# Reshaping a minibinder against a halobacterial thioredoxin

The target is a thioredoxin from Halobacteria, one of a family of small proteins that exchange disulfide bonds. The site spans its WCGPC motif, the adjoining helix and nearby loops.

Target sequence: MNEDEVESIPDRKYDELLDEDVNLSTDGSLDTEELDDSAAEPDETVHVESVEQFSDVTTRDDVVLVDFYADWCGPCNMLEPIVESVAANTVATVAKVDIDQQQGLAAQYGVRSVPTLVLFADGEQVEQLVGMQNEQNLTRLVERYS

Starting binder, 79 residues: DPEREMMKMYLKEQAESMAENLVKKGVISEERYERLMELLERTELTDDIMERLMKIIMRNASGPEEAGEAIEEMIEVLQ

All structures and outcomes here are computed, so a change in binding is a prediction, not a measurement. Each mutant is built on the current lead and compared with it. Below, residues numbered 70 and up are the target's, and lower numbers are the binder's.

## K25->Y + G63->K

K25, in binder helix 1, rests on target W72 and forms a salt bridge with D100, while loop residue G63 grazes W72. The mutant ranks far worse and has no reliable pose. Tyrosine cannot replace the charge pair, which may contribute.

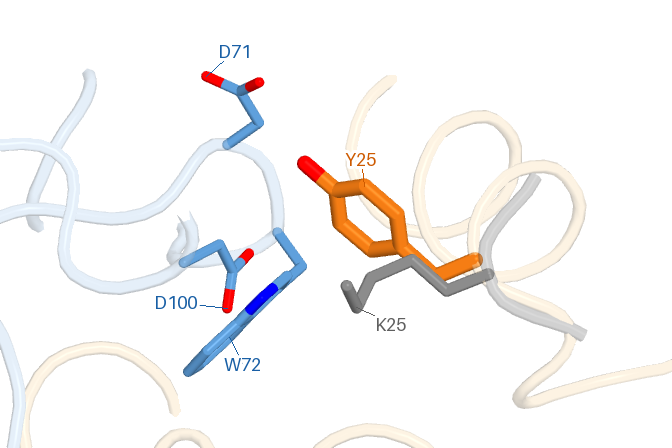
K25->Y on the earlier pose near target D71, W72 and D100, with the old side chain gray, the new one orange and target residues blue. Throughout, dashed lines are the polar contacts of just the one model drawn; some don't hold up in repeat predictions, and the text doesn't count them.

## N60->T + P64->Y

Loop residue N60 skims the target around P75, V114 and M132; P64, in helix 4, lies against W72. The modelled interaction gets much weaker, and no convincing complex emerges. Tyrosine may be too large here, or branched threonine may suit the loop poorly.

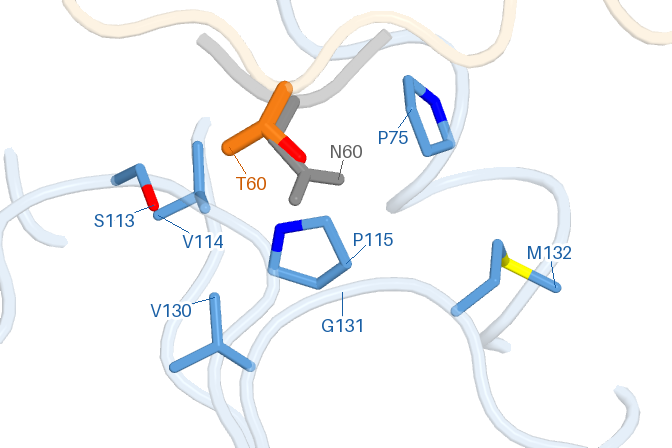
N60->T among target P75, V114, P115 and M132.

## Y10->N + G63->P

Y10 in helix 1 leans on target M78, and G63 brushes W72. This pair is computed to be strongly unfavorable, leaving the binder's placement uncertain. Proline could restrict the loop's backbone, though its effect is not separated from that of Y10->N.

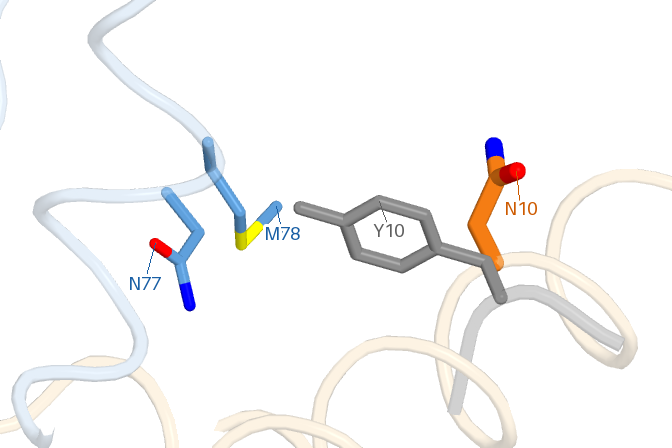
Y10->N beside target N77 and M78.

## Q14->V + P64->V

Q14 in helix 1 hydrogen-bonds to target N77, and P64 contacts W72. The double valine ranks worse. V14 touches G74 and N77, V64 still meets W72, and binder I57 gains contact with M78. The extra packing may not repay the lost hydrogen bond.

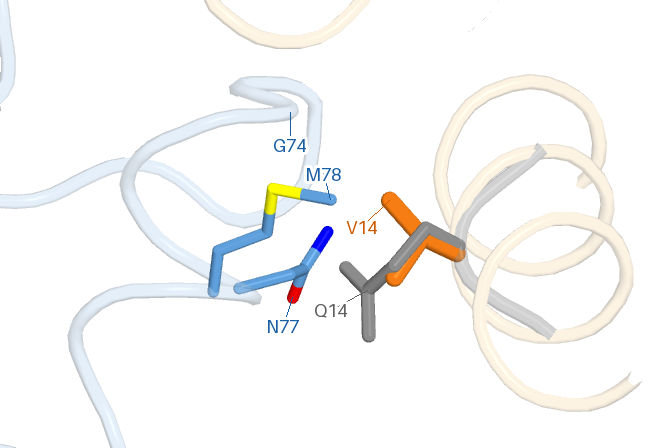
Q14->V near target G74, N77 and M78, with the old binder overlaid on the new pose.

## L22->K + N60->V

L22 in helix 1 sits against target W72, while N60 lightly touches the loops around V114 and M132. The result ranks much worse, with no dependable pose. Trading leucine for a charged side chain plausibly spoils the nonpolar surroundings of the tryptophan.

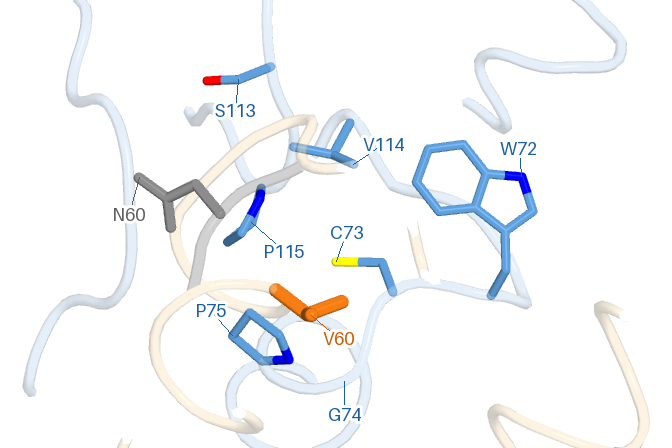
N60->V on the earlier pose, near target P75, S113 and V114.

## G63->N + P64->A

Where the binder's loop enters helix 4, G63 grazes target W72 and P64 presses against it. The modelled interaction gets stronger, and this mutant becomes the current lead. N63 and A64 make the same contacts as their predecessors, leaving the gain unexplained. Perhaps small, helix-friendly alanine lets the junction settle more easily.

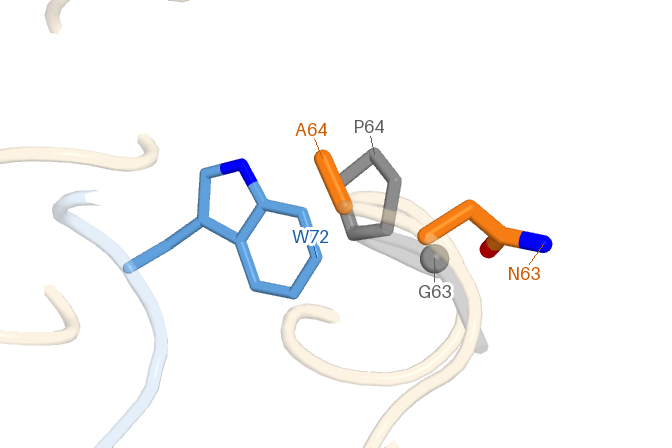
G63->N + P64->A beside target W72.

## M18->Q + N63->V

M18 in helix 1 covers target G74, and N63 just reaches W72. These swaps are computed to be unfavorable. Both positions keep their contacts, but binder Q14 trades its N77 hydrogen bond for contact with M78, and binder M58 leaves P75. Polar glutamine may be a poorer partner for the surface at G74.

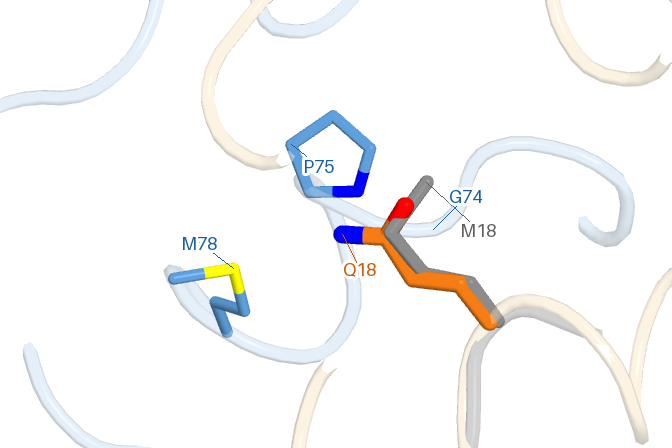
M18->Q near target G74, P75 and M78, with the old binder overlaid on the new pose.

## M18->F + A61->F

M18 lies over target G74. Loop residue A61 touches W72 and makes a backbone-to-backbone hydrogen bond with V114. The mutant ranks worse.

Those contacts survive and F61 also reaches P75, but the binder shifts. Its K25 leaves W72 and D100 for D71, Q14 loses the N77 bond while meeting M78, and N60 bonds to S113. The rings seem to fit only by displacing other interactions.

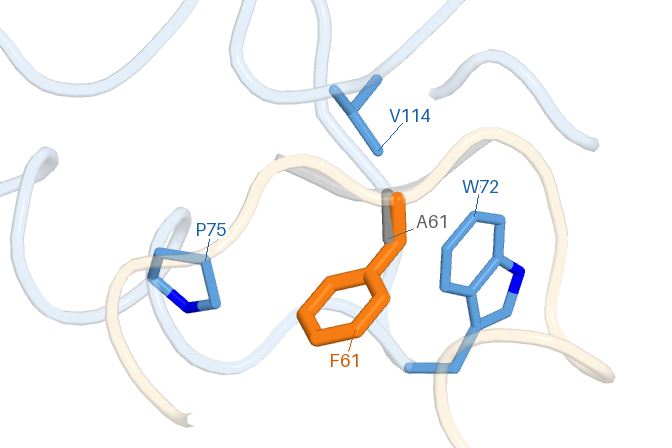
A61->F among target W72, P75 and V114, with the old binder overlaid on the new pose.

## Y10->M + N63->Y

Y10 contacts target M78, while N63 sits at the edge of W72. The ranking is essentially unchanged, so the current lead stays. M10 has no consistent contact, and Y63 only grazes W72. Both positions appear to have some latitude, unless the two effects cancel.

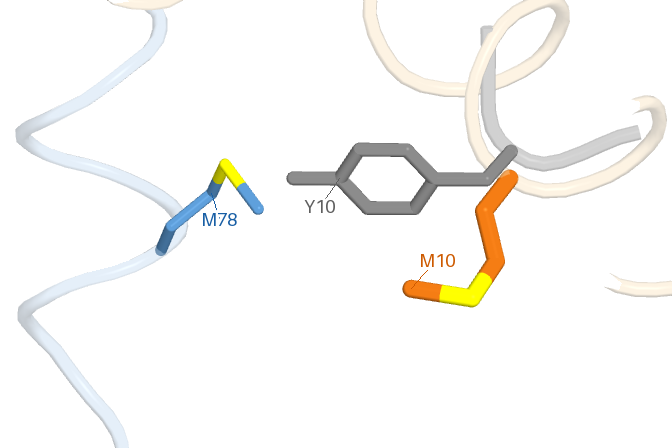
Y10->M beside target M78.

## A61->F + S62->Y

A61 touches target W72 and bonds to V114, and its loop neighbor S62 hydrogen-bonds to the backbone of R112. Here the modelled interaction gets far weaker. F61 keeps alanine's contacts, but Y62 merely lies against R112. Tyrosine's hydroxyl probably sits too far out to replace serine's bond.

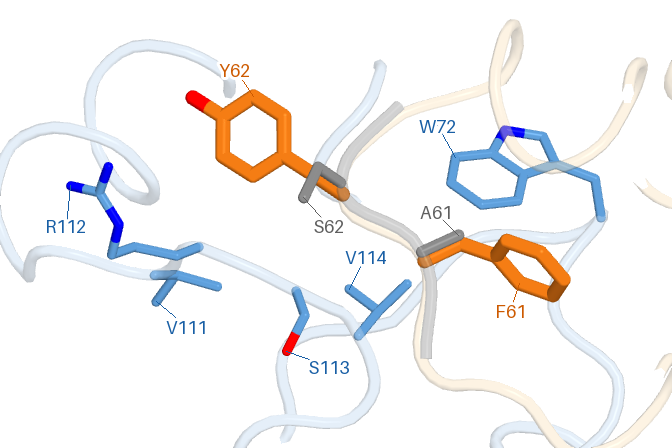
A61->F + S62->Y near target W72, R112 and V114, with the old binder overlaid on the new pose.

## K25->N + A61->I

K25 contacts target W72 and pairs with D100; A61 sits by W72 and V114. The combination ranks far worse and cannot be placed reliably. Asparagine lacks lysine's reach and charge, and isoleucine may crowd alanine's space, so either could be responsible.

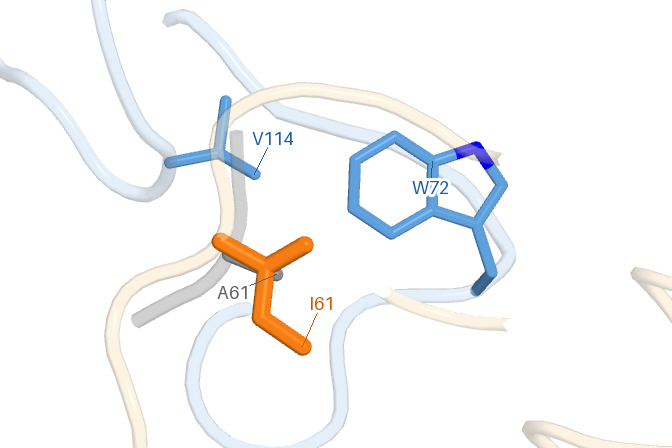
A61->I beside target W72 and V114.

## N21->H + A64->W

N21 in helix 1 touches target D71 and hydrogen-bonds to its backbone, while A64 meets W72. The change is computed to be highly unfavorable, with no trustworthy pose. As with tyrosine earlier, a large ring at position 64 may not fit, and histidine might also lose asparagine's bond.

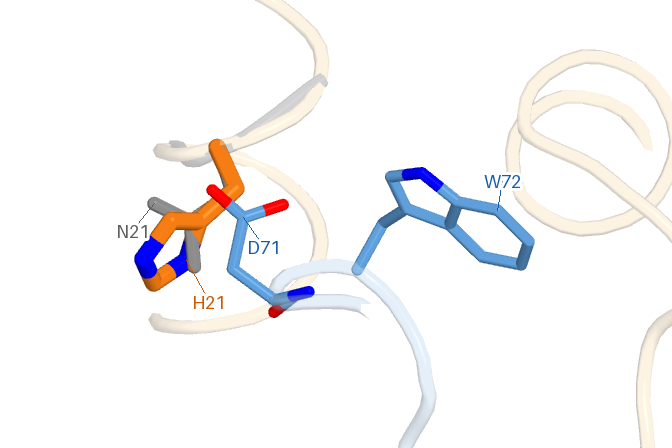
N21->H on the earlier pose, beside target D71 and W72.

## R59->L + S62->L

In the binder's loop, R59 brushes target P75 and S62 bonds to the R112 backbone. With two leucines, the design ranks much worse and its position is unresolved. Leucine's side chain cannot hydrogen-bond, which again suggests a role for serine's hydroxyl, though S62 is not changed alone.

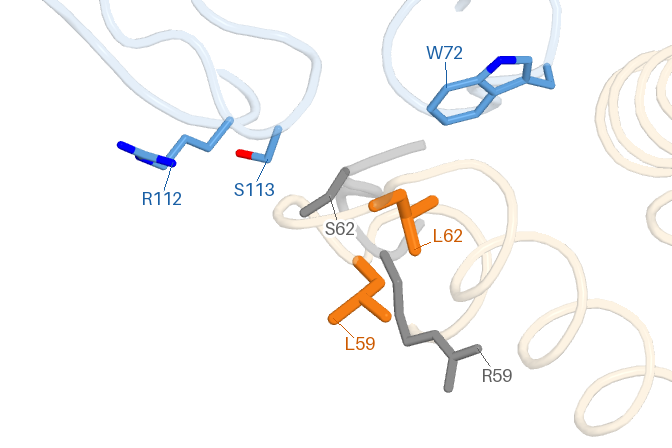
R59->L + S62->L near target W72, R112 and S113.

## M18->I + D48->E

M18 rests on target G74, whereas D48 in helix 3 makes no lasting target contact. This mutant ranks better and takes over as the current lead. I18 now lies against W72, and E48 stays off the interface. Compact, nonpolar isoleucine plausibly improves the fit around the tryptophan, although E48 could contribute indirectly.

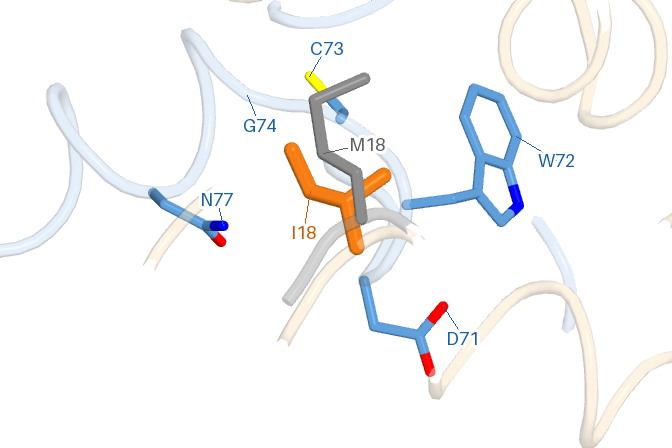
M18->I near target W72, C73 and G74.

## M58->N + A61->F

M58 in helix 3 spans target P75 and M78, and A61 adjoins W72 and V114. The modelled interaction gets weaker. The binder moves, with F61 keeping alanine's contacts but N58 only skimming P75 and M78. Short, polar asparagine probably covers this nonpolar patch poorly, and the ring may add strain.

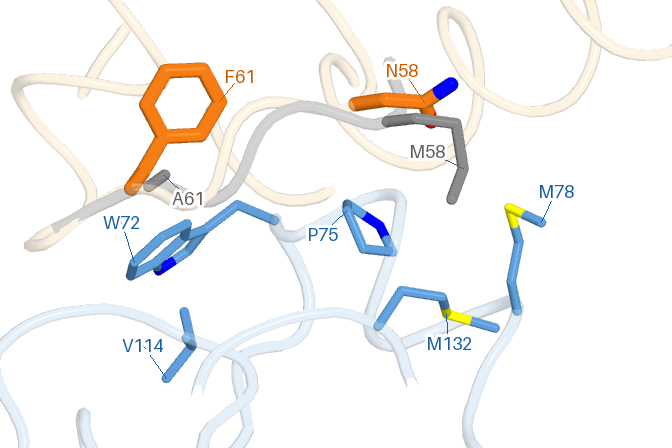
M58->N + A61->F among target W72, P75, M78 and V114.

## D1->S + I28->L

Neither D1, at the binder's N-terminus, nor loop residue I28 touches the target consistently. The pair is computed to be favorable, and both swaps join the current lead. S1 and L28 also lack steady contacts, so the interface offers no explanation. An effect on the binder's own fold or charge is possible.

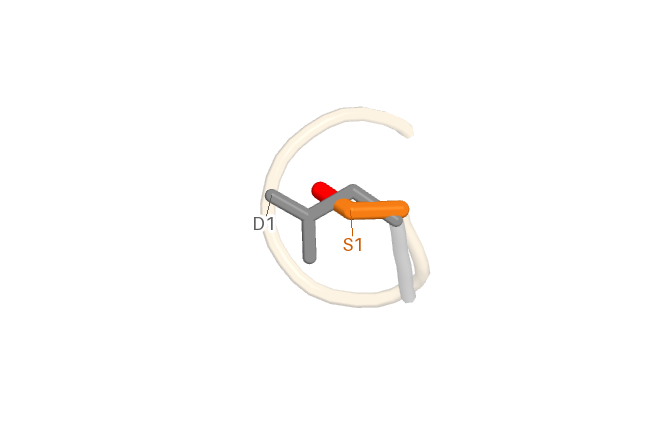
D1->S with the old binder overlaid on the new pose and no target residue close enough to draw.

## L22->A + A67->K

L22 and A67 meet target W72 from helices 1 and 4. The mutant ranks far worse, and no clear pose is found. Shrinking leucine probably removes support from the ring, while lysine may bring too much bulk and charge beside it.

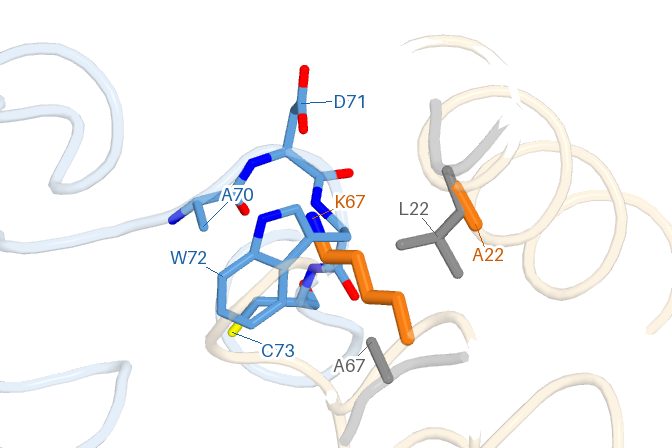
L22->A + A67->K on the earlier pose, near target D71, W72 and C73.

## The resulting design

The best design carries D1->S + M18->I + I28->L + D48->E + G63->N + P64->A. It ranks far better than the start, and its interface is predicted with confidence.

Final sequence: SPEREMMKMYLKEQAESIAENLVKKGVLSEERYERLMELLERTELTDEIMERLMKIIMRNASNAEEAGEAIEEMIEVLQ

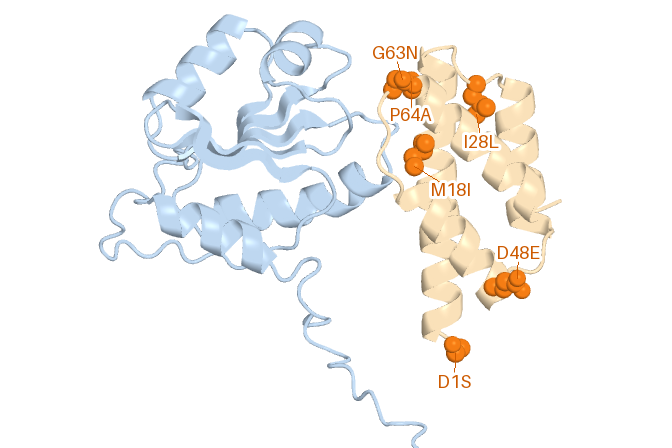
The final complex, with the target pale blue, the binder pale orange and side chains that differ from the start as orange spheres.

## What this target wants

Because swaps come in pairs, preferences at single positions are inferences. The predictions favor a nonpolar cradle for target W72, with aliphatic side chains at binder I18 and L22 and small ones at A61, A64 and A67. Binder M58 adds a long, nonpolar cover for target P75 and M78.

Around this core, they favor keeping polar partners: binder Q14 for target N77, N21 for the D71 backbone, S62 for the R112 backbone, and positively charged K25 for D71 and D100. The backbone of binder A61 pairs with that of target V114, and N60 is best retained despite its light contacts.

The predictions argue against bulk at binder positions 61 and 64, charge at 22 and 67, polar replacements at 18 and 58, and giving up hydrogen bonds for extra packing.